The target is a YfbM family protein from Eubacteriales, possibly a single domain of it: NISKITIKDKNMGMIACYQMIEDSVISELKKKDEDELFENVEELQEDGDSVLDIDKLWDGLHCLLTGVTASEPEWGNPLSEAIVGAEKFIDDEDSDYISYISSDGVQEIEKALMGFDIELALIDFQPKDFVQKGIYPNIWIHSDKTELQQELKECFLELRSFYEKAVQLKKGVIVSIY

The starting design is a 66-residue minibinder: MITDEERAALERKLARFNRISGYDEPDRPVDPNTKRGRAIAAMQQRRRNENRRTEAMLLRRIFAGQ

Predicted starting complex, target first:
């Protein structure tokens, strides 16, 4: 039965994607209507050199960093903004999620990520807490804790490295959850 | 031919892939009548294609290494 599981396409769920971008392009995108905005964002993802995809781990990583679900972002907290962005392009909560971070905000986020004690956070990690908080997706009680810790650590390190590079390139970031 | 250690690492990667990327949850619905909906669908499809390629590569390396 493994061949049926491994061969067939699976539903993707909701994934978070991060794209480095010039501040000037963010300014131009803010002037676009929603159709043009998403069309341009999709094209930028396809050009792909400066794109990080952390799959479904965005809510778990947000909770590891901040103690709360990404559904309740802590605006102004760079550890929260690293995951959900600093400001939304679309202010409608029922709309598709897309946000941005200026290059100045990226610098603050990188500093916060460099100072974050990931090993201590992973020691304190409790899958039951994630389940109680409703952290997306429903994997936290069904998977081995040690494997979850490794996946969260790898995700953190990839995200931190992404922001380090964005600082070096003096870029802002677009965040999409889709 | 791969070593036992390399095979174990590949099998761990496949198990991680099945847990995270292969977790069967409904896609976010999109409106095919709008440019926004079609753009999101394209991003979703690109990700599904990448997932399929990753899975195929892992399976090839595991089974070809037997």
């Amino acid at each position: 039965n493994i061949s049926k599981i491994t061969i067939k396409d699976k539903n993707m769920g909701m994934i978070a994607c991060y794209q480095m971008i010039e501040d000037s392009v963010i300014s131009e995108l803010k002037k676009k209507d929603e159709d043009e905005l998403f069309e341009n964002v999709e094209e930028l993802q396809e050009d792909g050199d400066s794109v990080l995809d952390i799959d479904k781990l965005w809510d778990g990583l947000h909770c590891l960093l901040t103690g709360v679900t990404a559904s309740e972002p802590e605006w102004g907290n760079p550890l929260s903004e690293a995951i959900v962005g600093a400001e939304k392009f679309i202010d409608d909560e029922d709309s598709d999620y897309i946000s941005y971070i200026s290059s100045d905000g990226v610098q603050e986020i990188e500093k916060a990520l460099m100072g974050f004690d990931i090993e201590l956070a992973l020691i304190d990690f409790q899958p039951k807490d994630f389940v109680q908080k409703g952290i997306y997706p429903n994997i936290w009680i069904h998977s081995d804790k040690t494997e979850l810790q490794q996946e969260l650590k790898e995700c953190f390190l990839e995200l931190r490295s992404f922001y380090e590079k964005a600082v070096q390139l003096k870029k802002g970031v677009i965040v999409s959850i889709y | 031919m791969i070593t036992d250690e390399e095979r174990a690492a590949l099998e761990r990667k496949l198990a991680r892939f099945n847990r995270i990327s292969g977790y069967d949850e409904p896609d976010r619905p999109v409106d095919p009548n709008t440019k926004r909906g079609r753009a999101i669908a394209a991003m979703q499809q690109r990700r599904r294609n990448e997932n399929r390629r990753t899975e195929a590569m892992l399976l090839r390396r595991i089974f070809a290494g037997q």

The site is strongly acidic. The binder's first helix lies against target Asp55, Leu57, Glu147 and Glu151, and the loop after it reaches target Pro137 to Ile139. Its second helix runs past target Glu34, Asp35, Asp96, Phe38, Glu42 and Tyr178 toward Asp53. Every structure and outcome described here is computed, and none is measured. Substitutions always refer to the binder.

## Variant 1: position 22

Gly22Asp ranks worse than the starting design. Gly22 ends the first helix and only grazes target Lys10, and aspartate adds little beyond a brush with Asn11. The binder shifts, and its Ser21 loses hydrogen bonds to target Asp55 and Lys56. Glycine may permit a turn that aspartate strains.

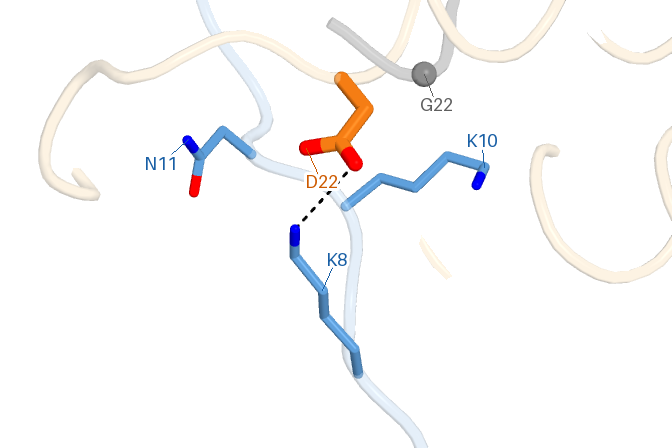
Gly22Asp near target Lys8, Lys10 and Asn11, with the old side chain gray, the new one orange and target residues blue. These views use one predicted model apiece and draw its polar contacts as dashes; the text counts only contacts that most of the models share.

## Variant 2: positions 20, 25 and 44

Ile20Tyr, Glu25Ile and Gln44Val together reduce predicted binding. Originally, Ile20 rests on target Asp55, Leu57 and Glu151, Glu25 hydrogen-bonds to target Tyr136, and Gln44 meets target Met12 and Tyr178. The variant cannot be placed reliably, so the cause remains open.

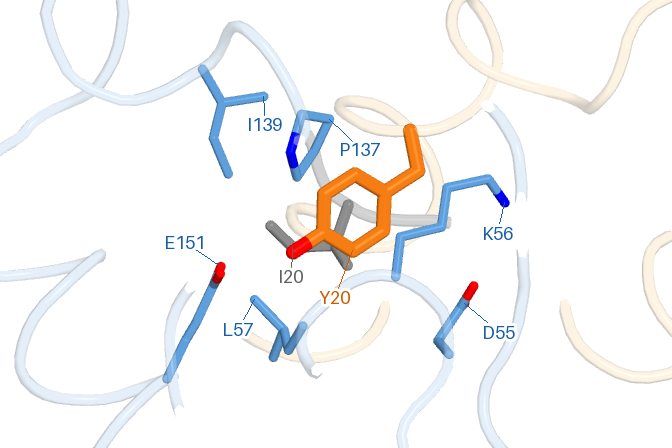
Ile20Tyr among target Asp55, Lys56, Leu57, Ile139 and Glu151.

## Variant 3: positions 26, 35 and 44

With Pro26Leu, Lys35His and Gln44Tyr, the design ranks far worse. Pro26 in the loop scarcely reaches the target, while Lys35 lies against target Asp35 and Glu39. No dependable binding arrangement emerges. Gln44 changes in both this variant and the previous one, but never alone, so it cannot be singled out.

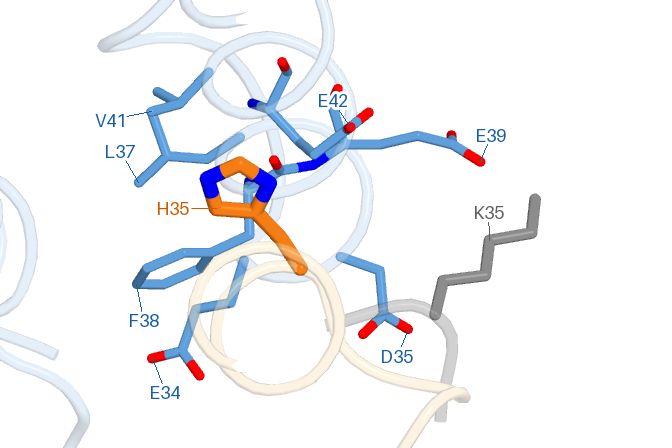
Lys35His, laid onto the earlier design's pose, near target Asp35, Phe38 and Glu39.

## Variant 4: positions 27, 36 and 46

The combination of Asp27Leu, Arg36Asp and Arg46Ala is predicted to bind far worse. It removes a hydrogen bond to the backbone of target Met12 and two arginines, which form salt bridges with target Glu34 and Asp96, and with Glu42 and Glu46, respectively. The new placement is uncertain, but trading positive charge for negative plausibly hurts on so acidic a surface.

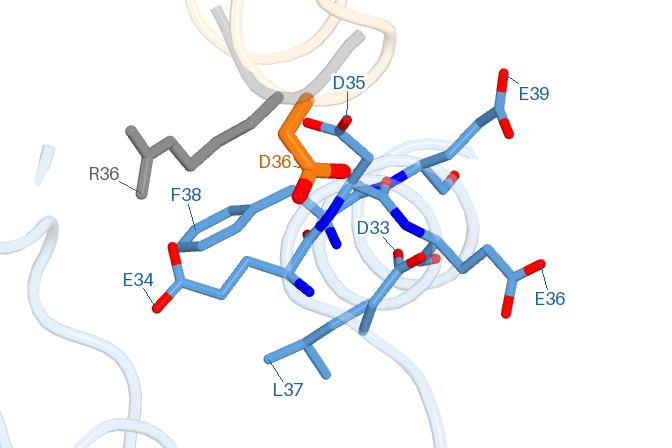
Arg36Asp, laid onto the earlier design's pose, near target Glu34, Asp35 and Phe38.

## Variant 5: position 35

Lys35Pro ranks far better and becomes the running best. Proline touches the same target residues as lysine, Asp35 and Glu39, and binder Ala39 now also meets Glu39. These small changes hardly explain the gain. Proline suits the first turn of a helix, so it may steady the start of the second helix, where lysine made no salt bridge.

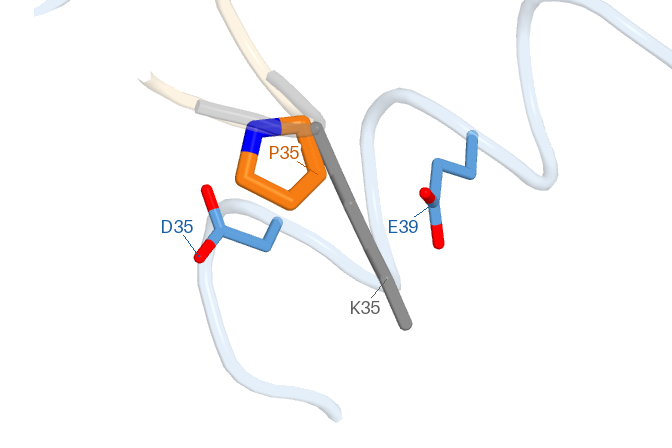
Lys35Pro beside target Asp35 and Glu39.

## Variant 6: position 21

Predicted binding is greatly reduced by Ser21Asn. Serine, in the first helix, hydrogen-bonds to target Asp55 and, through the backbone, to Lys56. Asparagine keeps neither bond, and binder Glu25 loses its contacts with target Gly13 and Tyr136. The larger side chain probably cannot fit so close an approach.

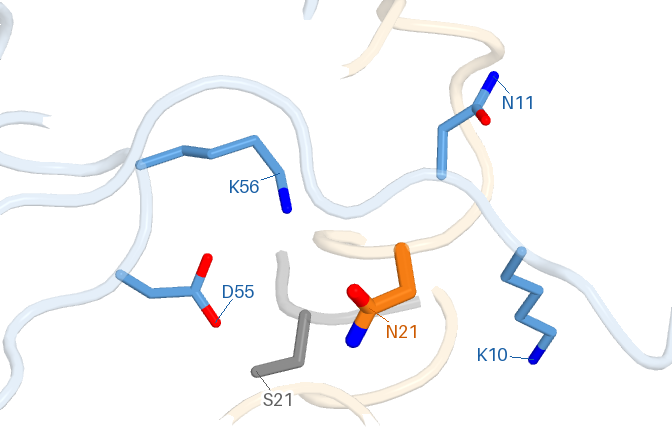
Ser21Asn near target Lys10, Asn11, Asp55 and Lys56.

## Variant 7: position 59

Leu59Gln ranks about level with the running best and is not kept. Leucine, late in the second helix, rests on target Ile5, whereas glutamine merely skims Ile7. This peripheral hydrophobic contact seems to contribute little.

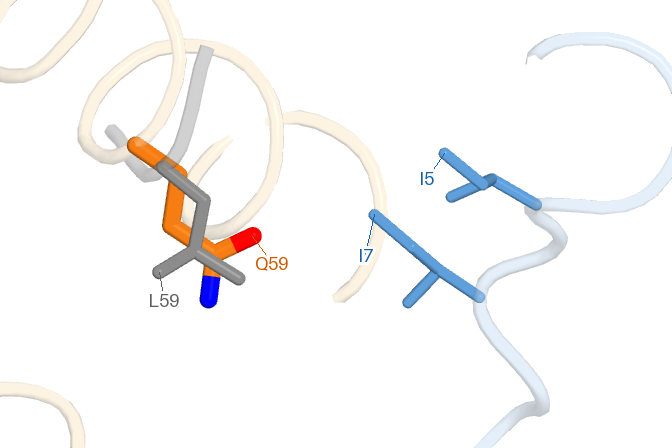
Leu59Gln near target Ile5 and Ile7.

## Variant 8: positions 16, 28 and 36

Arg16Leu, Arg28Gln and Arg36Pro together rank far worse. Leu16 exchanges salt bridges to target Glu151 and Glu154 for packing on Glu147, Leu148 and Glu151. Gln28 loses the bridge to target Asp96, Pro36 loses those to Glu34 and Asp96, and the binder shifts. Leaving Asp96 without either partner may be costly, although no substitution is isolated.

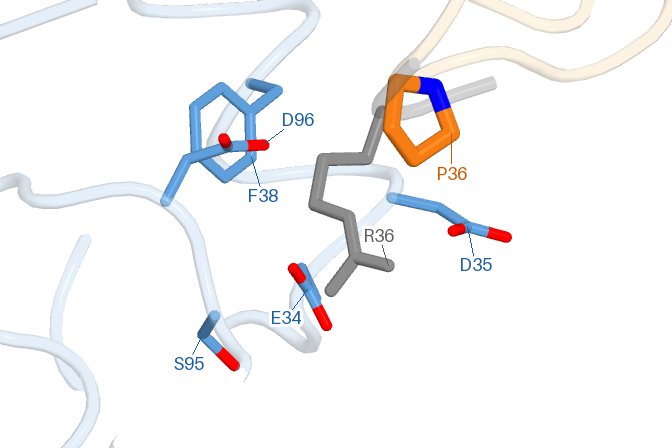
Arg36Pro among target Glu34, Asp35, Phe38 and Asp96.

## Variant 9: positions 20, 26 and 40

A design carrying Ile20Arg, Pro26Asp and Ile40Arg is predicted to bind far worse. The isoleucines had covered target Leu57 and Phe38, respectively, while Pro26 made little contact. With no trustworthy model of the complex, any explanation is tentative, but added positive charge may be a poor replacement for nonpolar packing even here.

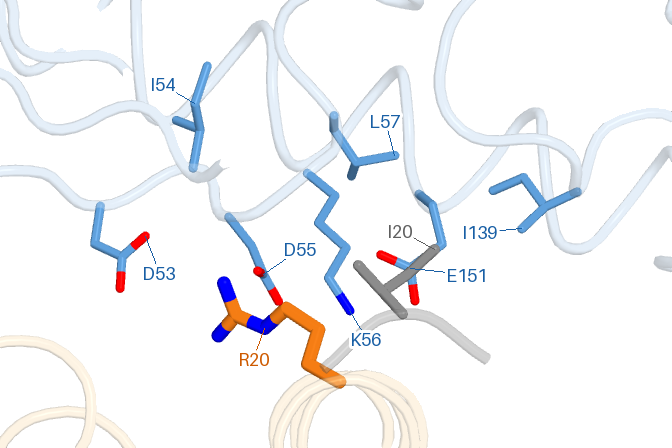
Ile20Arg near target Asp55, Lys56, Leu57 and Glu151.

## Variant 10: position 36

Arg36Lys leaves predicted binding essentially unchanged, and the running best stands. Lysine preserves the salt bridges to target Glu34 and Asp96, the backbone hydrogen bond to Asp35 and the packing on Phe38. Either long, positive side chain appears to serve.

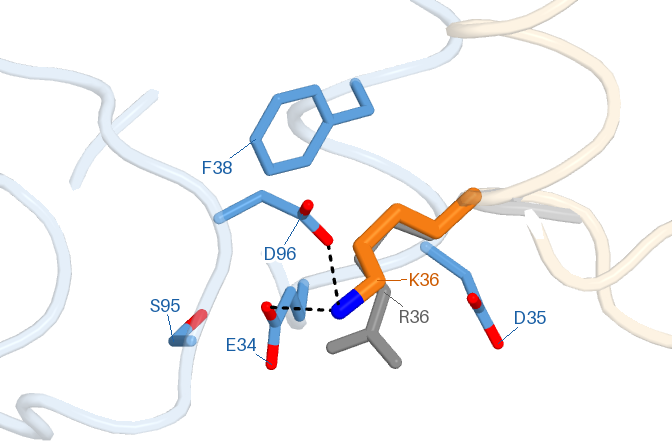
Arg36Lys with target Glu34, Asp35, Phe38 and Asp96.

## Variant 11: position 23

Tyr23Trp ranks worse. The loop tyrosine lies on target Asn138, Ile139 and His142 and hydrogen-bonds to the Asn138 backbone. Tryptophan reaches target Lys56 and Pro137 but gives up that bond and His142, and several distant contacts also disappear. Its larger ring may disturb how the binder sits.

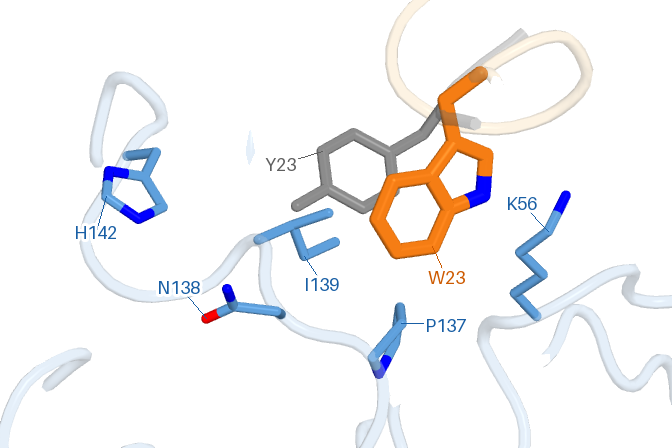
Tyr23Trp against target Lys56, Pro137, Asn138, Ile139 and His142.

## Variant 12: position 16

Arg16Ile improves predicted binding and is carried forward. Arginine's salt bridges to target Glu151 and Glu154 give way to packing on Glu147, Leu148 and Glu151. Along the first helix, binder Arg12 and Lys13 take over the bridges to target Glu147 and Glu151 from binder Arg19. A nonpolar residue may seat this helix better while its neighbours supply the charge. Leu16 made the same contacts in variant 8, suggesting that the loss there came from the other substitutions.

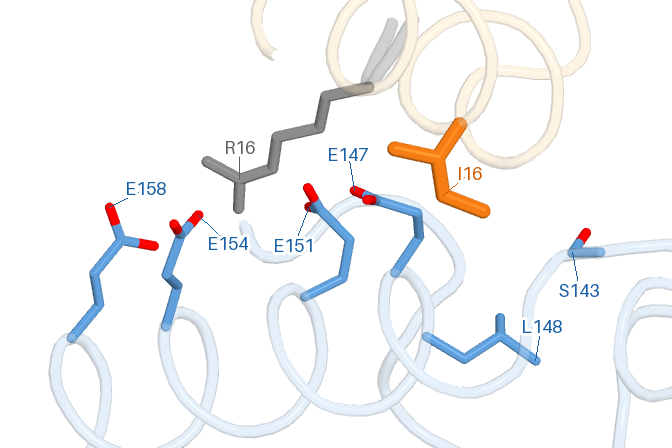
Arg16Ile near target Glu147, Leu148, Glu151 and Glu154.

## Variant 13: position 36 with Ile16 in place

On the new running best, Arg36Lys again ranks about the same and is not adopted. Lysine still pairs with target Glu34 and Asp96, supporting the view that charge matters more here than arginine's particular shape.

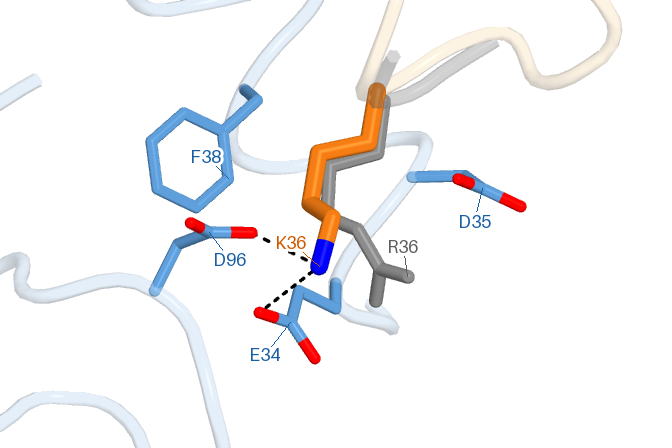
Arg36Lys beside target Glu34, Asp35, Phe38 and Asp96.

## Variant 14: positions 36, 47 and 50

Arg36Lys, Arg47His and Glu50Lys together rank better, and all three enter the running best. Lys36 retains its salt bridges. In the second helix, His47 keeps arginine's packing on target Ile15, Asp53 and Asp55, but replaces the bridges to both aspartates with a hydrogen bond to Asp53. Glu50 had no stable contact, whereas Lys50 rests against target Asp53.

Since Arg36Lys alone is neutral, the gain probably comes from position 47, position 50 or both. Removing a negative charge near the target's aspartate is one plausible cause.

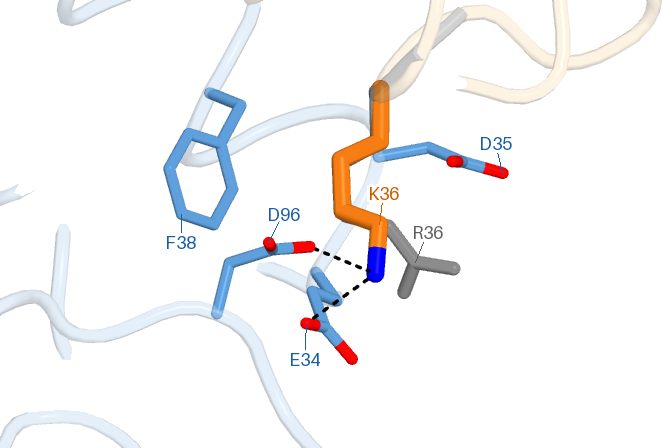
Arg36Lys near target Glu34, Asp35, Phe38 and Asp96.

## Variant 15: position 23

Predicted binding is about the same with Tyr23Gly, which is not retained. Glycine gives up all of tyrosine's contacts with target Lys56 and Pro137 to Ile139, while binder His47 gains a hydrogen bond to target Asp55. Despite its many contacts, the ring appears dispensable. Tryptophan's earlier penalty therefore more likely reflects awkward bulk than a missing hydrogen bond.

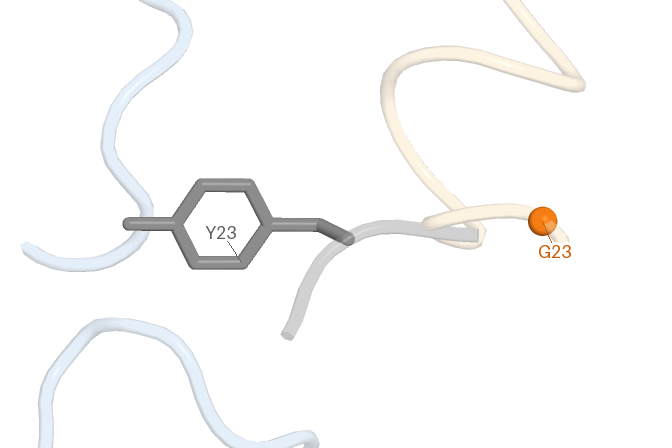
Tyr23Gly, with the old binder laid onto the new pose and no target residue close enough to be drawn.

## Variant 16: positions 43, 47 and 50

Met43Lys, His47Arg and Lys50Glu rank far worse as a set. Methionine's packing on target Glu42, Gln45 and Tyr178 is replaced by a single salt bridge to Glu42. Arg47 regains its bridges to target Asp53 and Asp55, but Glu50 puts a like charge beside Asp53. Binder Gln44 also loses its packing on target Tyr178. Lost packing and repulsion may both contribute, and the added salt bridges do not compensate.

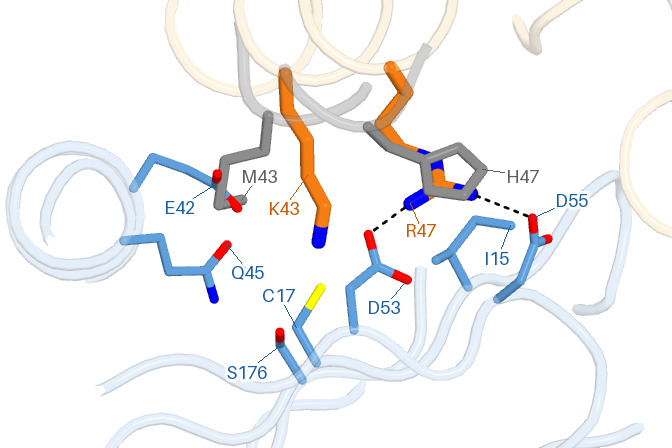
Met43Lys and His47Arg near target Ile15, Glu42, Gln45, Asp53 and Asp55.

## The resulting design and its site

The overall best is variant 14, which carries Arg16Ile, Lys35Pro, Arg36Lys, Arg47His and Glu50Lys. It ranks far better than the start and has a confidently modelled interface: MITDEERAALERKLAIFNRISGYDEPDRPVDPNTPKGRAIAAMQQRHRNKNRRTEAMLLRRIFAGQ

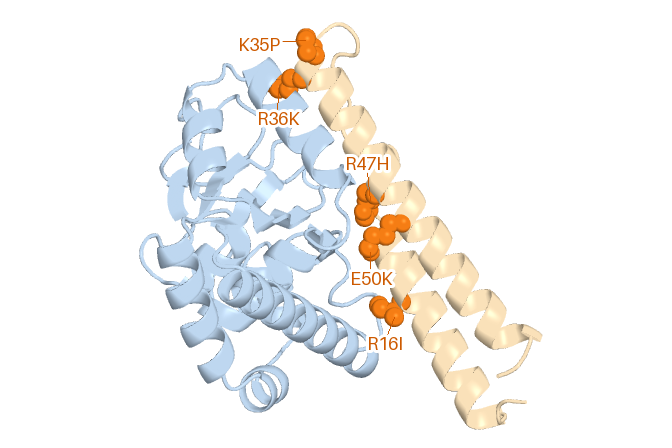
The whole final complex, with the target pale blue, the binder pale orange and side chains that differ from the start as orange spheres.

The predictions favor a binder that combines close packing with well-placed positive charge. In its first helix, they favor isoleucine at 16 against target Glu147 and Glu151, flanked by basic residues at 12 and 13, and a small hydrogen-bonding serine at 21 beside target Asp55 and Lys56. In its second, they favor proline at 35 and either arginine or lysine at 36 for target Glu34 and Asp96.

Evidence from combined substitutions, which is less certain, supports nonpolar Ile20, Ile40 and Met43 over target Leu57, Phe38 and Tyr178, and the His47 and Lys50 pair at target Asp53. It also supports keeping binder Arg28 and Arg46 opposite target Asp96 and Glu42.

Binder Tyr23 and Leu59 seem to contribute little. The changes to avoid are asparagine at 21, aspartate at 22, tryptophan at 23 and, more tentatively, acidic residues at 36 or 50 and charged replacements for the nonpolar contacts.